# Minibinder mutations against a bacterial 5-formyltetrahydrofolate cyclo-ligase

The target was 5-formyltetrahydrofolate cyclo-ligase, a bacterial enzyme of folate metabolism. Its binding site combined a hydrophobic patch, including I52, F64, W68, V90, L96 and W104, with a neighboring stretch rich in basic side chains.

Target sequence: MPTSSQDDTRKYIRKVRRDLDDEYRDRASIDIQLRLLRSNFFYASKHIACYISMPDEVDTSMVFDRAWRAGKSIYAPVVDEHRQLRFVRVLRKTRLKKSQFGLWEPVCGEEIPPKKLDVVVTPLVAINRQLHRIGMGGGYYDSTFSFLNHNRSWLRPKLIGLAFECQKVEKITPNPWDIRLYRFFSNAN

Starting binder, a 65-residue miniprotein: MVPYRVFQLYKRARKQFGLNAEKVVEYLRSKGVSNEELEEIVDEFGPDDDGAPDFYDEMRELIEQ

Backbone model:
Amino acid sequence: MPTSSQDDTRKYIRKVRRDLDDEYRDRASIDIQLRLLRSNFFYASKHIACYISMPDEVDTSMVFDRAWRAGKSIYAPVVDEHRQLRFVRVLRKTRLKKSQFGLWEPVCGEEIPPKKLDVVVTPLVAINRQLHRIGMGGGYYDSTFSFLNHNRSWLRPKLIGLAFECQKVEKITPNPWDIRLYRFFSNAN
Amino acid sequence: MVPYRVFQLYKRARKQFGLNAEKVVEYLRSKGVSNEELEEIVDEFGPDDDGAPDFYDEMRELIEQ
């Protein structure tokens, strides 16, 4: 596995993830989601942000379904200006559109300020044991949640990652502005 | 634009049946997806799926039945 730069690691892991067997990907996605759904992070939360998964990512449809069944509010990211994300409430009938960046976004719905979220299920390409992550390269989560770096009295939201085993890497050299995850779940613990 | 429920059902159908339009449409109809919603799927996913133009033409034909 290459360790030269975040861009090299991103390209490598995206290829490995894309090439995962479909049956394995489906079974691993269920296992990973169940680990999150059984956690106290999910149980104690009222306001959850969660990405709408692309085909290569860990699936998140169970997180949405379980949030609704548990009476929790769940929100999906919408790209905004200045590397910011808005979080818009999603219901089963909420209409989605594909953004110019290829992401599925809710067309409309109640917004929540990022500071009011309890848990943020954060997309990633790579993760290490020190909870540094490599995302898609835009820095949107880092910018949106930068307040967590600046004020350690903020106890929430907790940024939680979902990762296949192949997305675990030994070394990531973070930028000074990168946000660490609070925790991640994978299919091998 | 498609509802979240329909979006997820379509993803599941494509994963299970690939480019078999008959099986995809049959599955979606069995889950209560309306003809209007099937048309929304074609409109929303067809332009971005360059590798499958015949699949969406077949879906349109099946919707008309």

All structures here were modelled, and every verdict on binding came from a computed assessment of the interface, not from measurement.

The starting binder met the target through its N-terminal loop and its first and third helices. Each mutant was made from, and compared with, the parent, meaning the best design up to that point. All mutations were in the binder.

## V to A at position 2, F to M at position 45

Changing V to A at position 2 and F to M at position 45 was predicted to be severely damaging. In the parent, V2 in the N-terminal loop made a backbone hydrogen bond with target L96, and F45 in helix 3 lay against target W104. The mutant could not be placed reliably on the target. Alanine has the same backbone groups as valine but favors an extended chain less, and methionine lacks a ring, so either may have contributed. The parent was kept.

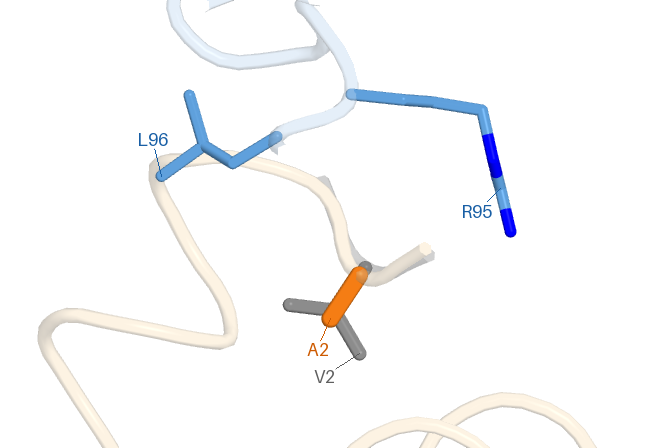
V to A at position 2 near target R95 and L96, with the old side chain in gray, the new one in orange and target residues in blue. These views use one predicted model apiece and draw its polar contacts as dashes; the description keeps to bonds found in a majority of the models.

## P to S at position 3, D to A at position 48

The mutant with P to S at position 3 and D to A at position 48 ranked better and became the parent. P3 had rested on target K93 and R95, whereas serine reached only K93. In helix 3, alanine gave up the salt bridge from D48 to target K98, and binder F7 also lost touch with target I52. These losses did not explain the gain, though they suggested that the K98 bridge was dispensable.

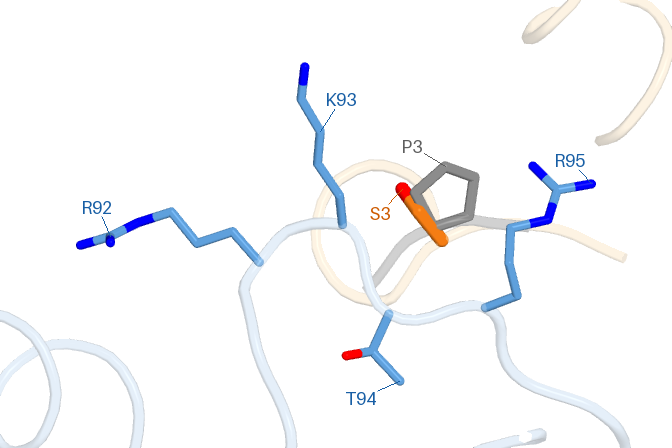
P to S at position 3 beside target R92, K93, T94 and R95.

## F to T at position 7, E to D at position 40

F to T at position 7, together with E to D at position 40, was expected to hurt greatly. F7 in helix 1 had packed against target L96 and W104, while E40 in helix 3 formed a salt bridge with target R95. No dependable binding arrangement emerged for the mutant. Small, polar threonine seemed a poor substitute on a hydrophobic surface, but this pair alone could not assign the cause. Both mutations were dropped.

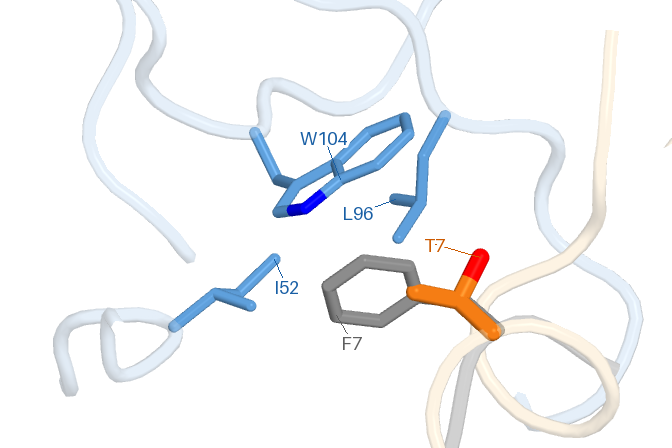
F to T at position 7 with target I52, L96 and W104.

## K to R at position 11

For K to R at position 11, the predicted effect was positive. Lysine, in helix 1, had hydrogen-bonded to the backbone of target S53. Arginine kept that bond and also reached the serine side chain, and binder F7 regained its contact with target I52. The guanidinium group offers several hydrogen-bond donors, which may have suited this loop. R11 was carried forward.

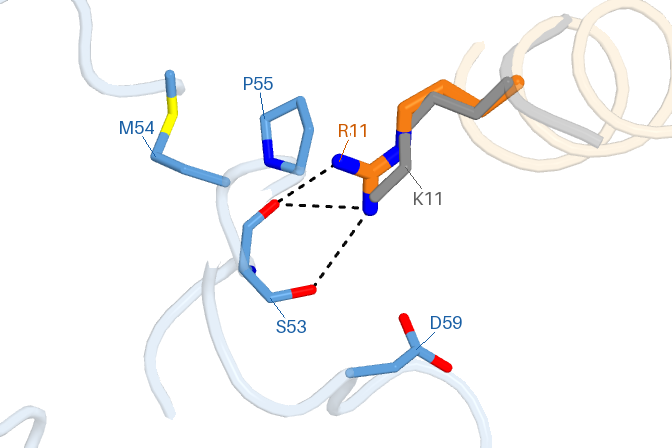
K to R at position 11 near target S53, M54, P55 and D59.

## E to D at position 40

On its own, E to D at position 40 was predicted to be tolerated, with no real change in rank. The shorter acid still formed the salt bridge with target R95, and binder M1 picked up packing against that arginine. This pointed to threonine at position 7 as the likelier cause of the earlier setback, although the parent had since changed. E40 stayed.

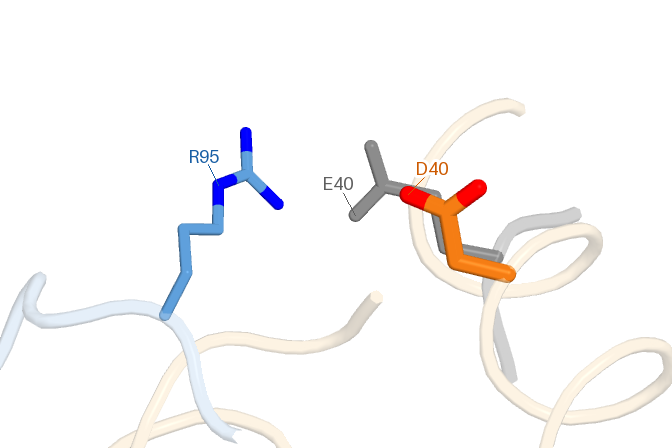
E to D at position 40 opposite target R95.

## M to S at position 1, P to K at position 47

Combining M to S at position 1 with P to K at position 47 was predicted to boost binding. M1 had packed on target V107 and hydrogen-bonded through its backbone to target R95. Serine lost the packing, kept the backbone bond and added a side-chain bond to R95. Binder Y4 gained contact with target R92 and lost it with I52.

Position 47 made no lasting contact before or after, though removing a proline could have eased helix 3. The credit could not be divided, and both mutations entered the parent.

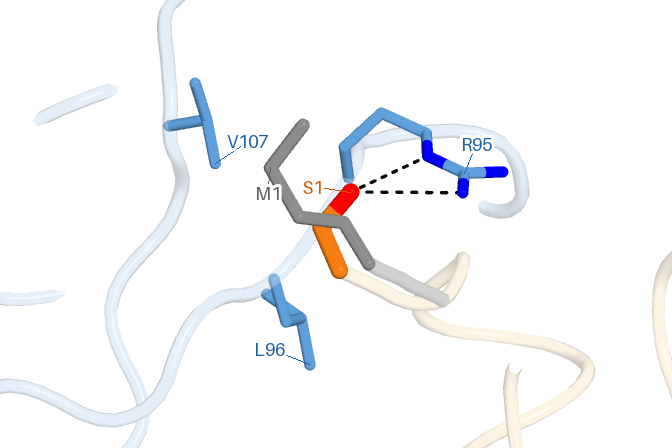
M to S at position 1 with target R95, L96 and V107.

## E to K at position 22, E to R at position 61

E to K at position 22 and E to R at position 61 left the ranking about where it was. These binder positions, in helices 2 and 4, did not steadily touch the target with either charge, which probably explained the indifference. Neither mutation was adopted.

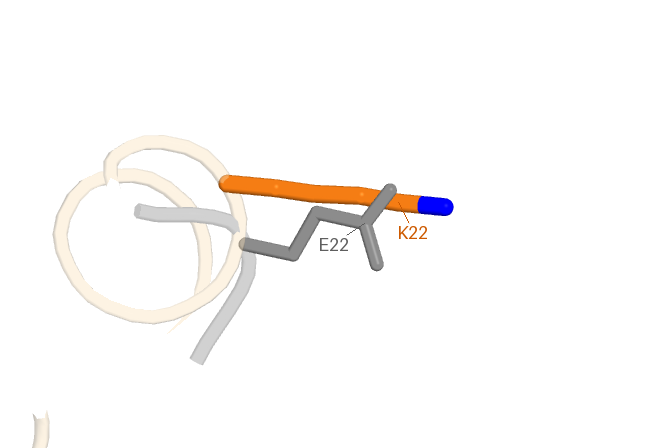
E to K at position 22, with no target residue near enough to draw.

## R to E at position 5, K to R at position 15

The predicted effect of R to E at position 5 with K to R at position 15 was neutral. Both sat in helix 1. E5 preserved the backbone hydrogen bond and packing with target R92, and added packing and a salt bridge with target K93. R15 matched lysine's packing and salt bridge with target D26. Binder Y4 lost contact with R92, which may have offset the new charge pair. The parent remained unchanged.

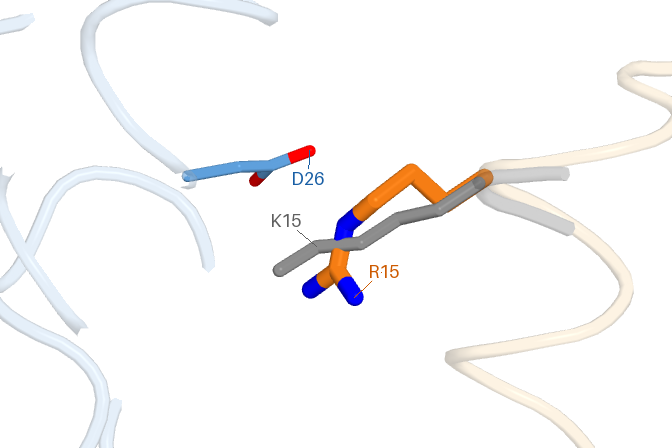
K to R at position 15 facing target D26.

## V to Q at position 2, S to W at position 3

With V to Q at position 2 and S to W at position 3, the design ranked far worse. The parent's loop had run closely along the target, V2 pairing with the backbone of target L96 and S3 touching target K93. The mutant's position on the target was too uncertain to assign contacts. Tryptophan may have crowded the loop, or valine may have been needed to shape it. Both mutations were discarded.

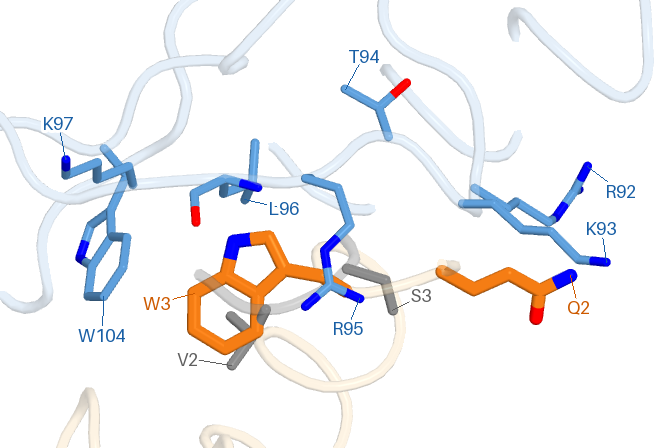
S to W at position 3 and V to Q at position 2, laid onto the parent's pose beside target residues R92 to K97 and W104.

## Y to W at position 4, R to Q at position 5

Y to W at position 4 plus R to Q at position 5 was predicted to diminish binding. Y4, in helix 1, had nestled among target F64, W68, V90, R92 and L96, with a backbone hydrogen bond to target T94. Tryptophan kept all of this and reached target I52 too. Q5 retained arginine's contacts with R92, and binder R11 gained a salt bridge with target D59. The contacts gave no reason for the decline, though the larger ring might have strained the fit. The parent stood.

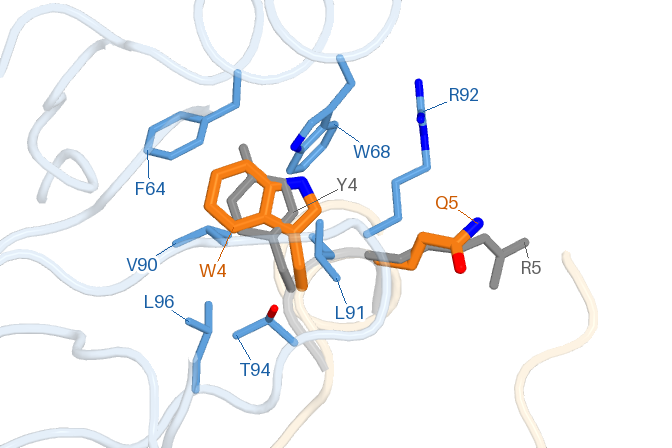
Y to W at position 4 and R to Q at position 5, with target F64, W68, V90, R92 and L96 among the neighbors.

## S to G at position 1, F to W at position 7

The predicted effect of S to G at position 1 and F to W at position 7 was strongly negative. Glycine kept the backbone hydrogen bond to target R95 but lost the side-chain one. W7 touched target I52, L96 and W104, as phenylalanine had. Binder Q8 gained contact with target S61, while Y4 lost target R92. A looser N-terminus or an oversized ring could have been responsible, and neither mutation was retained.

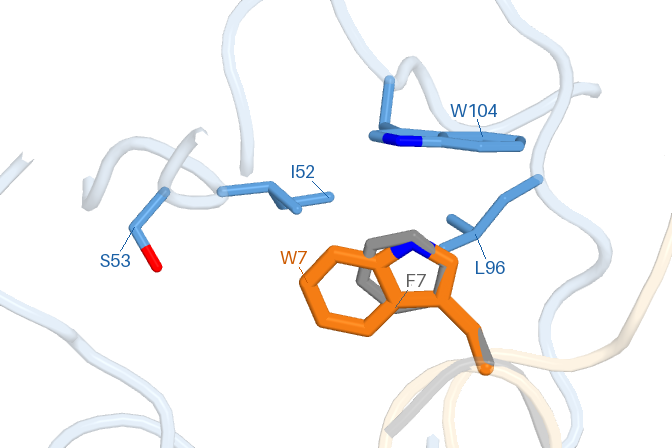
F to W at position 7 among target I52, S53, L96 and W104.

## Y to G at position 4

Y to G at position 4 was predicted to be highly damaging. Glycine made backbone hydrogen bonds with target R92 and T94, but all of tyrosine's packing on target F64, W68, V90, R92 and L96 vanished. Binder Q8 gained contacts with target S61 and W68, and K15 lost its salt bridge with target D26. This single mutation suggested that backbone bonds could not make up for an emptied hydrophobic pocket; glycine may also have weakened the helix. Y4 was kept.

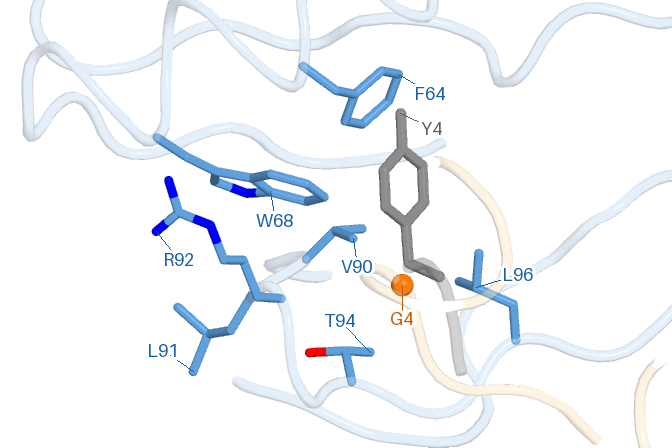
Y to G at position 4, surrounded by target residues including F64, W68, V90, R92 and L96.

## K to R at position 15, F to Y at position 45

Pairing K to R at position 15 with F to Y at position 45 ranked worse. R15 held the salt bridge with target D26 but no longer packed against it, and Y45 still lay on target W104. Since R15 had appeared in a neutral mutant, the added hydroxyl at position 45 was the likelier cause, though it was not tested alone. The pair was set aside.

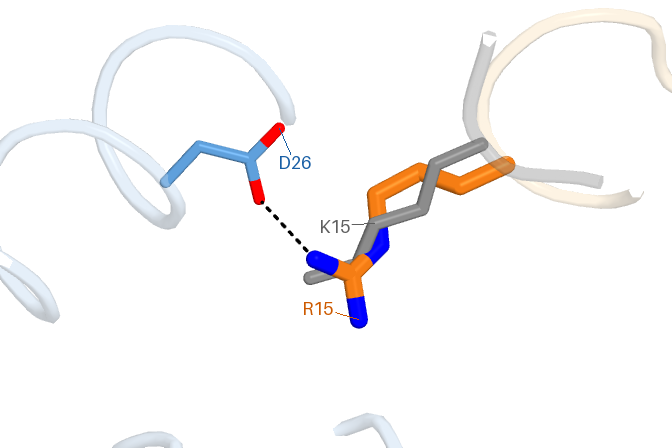
K to R at position 15 next to target D26.

## D to P at position 50

D to P at position 50 was expected neither to help nor to hurt. This binder loop position had no stable contact with the target as either residue, and the loop apparently accommodated proline's rigidity. The parent kept D50.

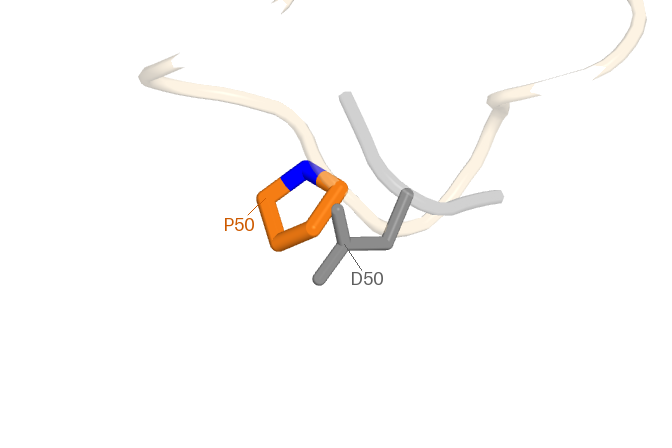
D to P at position 50, with no target residue within drawing range.

## Y to F at position 4, R to E at position 11

A mutant carrying Y to F at position 4 and R to E at position 11 ranked about level with the parent. F4 kept tyrosine's contacts, adding packing on target I52 and a backbone hydrogen bond with target R92. E11 lost the hydrogen bond to target S53 and found no replacement, while binder K15 gained a salt bridge with target D59. Gains and losses may have cancelled, but neither the tyrosine hydroxyl nor the S53 bond appeared essential. The parent was retained.

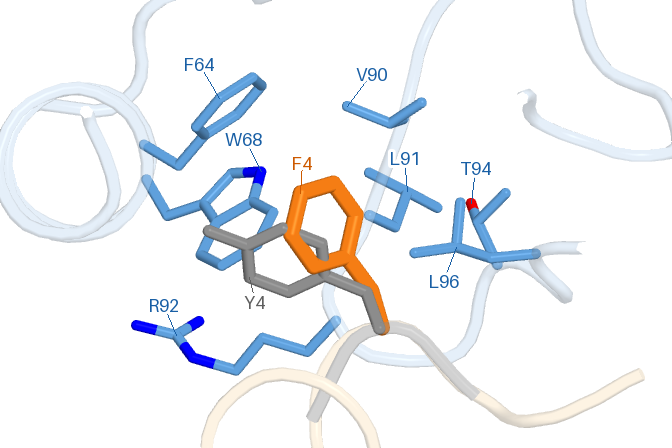
Y to F at position 4, with nearby target residues including F64, W68, V90, R92 and L96.

## The resulting design

The best design was the parent formed by M to S at position 1 and P to K at position 47, which also carried S3, R11 and A48. It ranked far better than the starting binder, and its interface was predicted with confidence.

Final sequence: SVSYRVFQLYRRARKQFGLNAEKVVEYLRSKGVSNEELEEIVDEFGKADDGAPDFYDEMRELIEQ

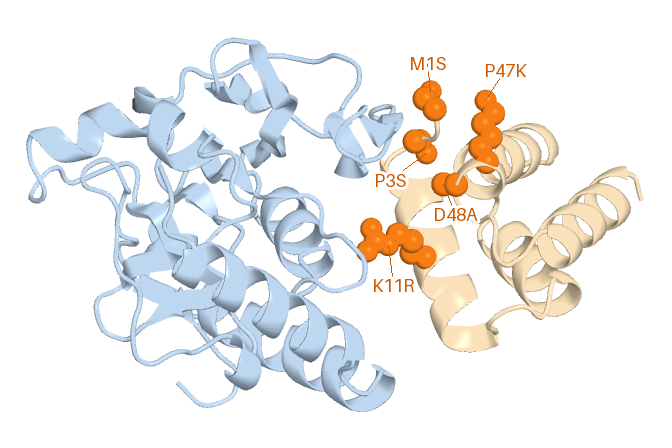
The final complex, with the target in pale blue, the binder in pale orange and side chains differing from the start as orange spheres.

## What the predictions favored at this site

The predictions favored an aromatic core with polar contacts around it. Binder position 4 called for a tyrosine- or phenylalanine-sized ring against target F64, W68, V90 and L96. Phenylalanine was preferred at position 7, against target I52, L96 and W104, and at position 45, against W104. Glycine at position 4 was very costly. Mutants with tryptophan at 4, threonine or tryptophan at 7, or methionine or tyrosine at 45 also fell behind, though each carried a second mutation.

The binder's first five residues lay along target R92 to L96, held largely by backbone hydrogen bonds. The favored pattern was serine at positions 1 and 3 with valine between them. Replacing V2, or placing glycine at 1 or tryptophan at 3, coincided with large predicted losses, again in paired mutations.

The edges were more forgiving. Either acid at binder position 40 served target R95, and either lysine or arginine at 15 paired with target D26. Arginine was favored over lysine at 11, beside target S53, without appearing indispensable. Changes at the non-contacting positions 22, 50 and 61 brought no predicted benefit, and extra salt bridges did not reliably improve a design.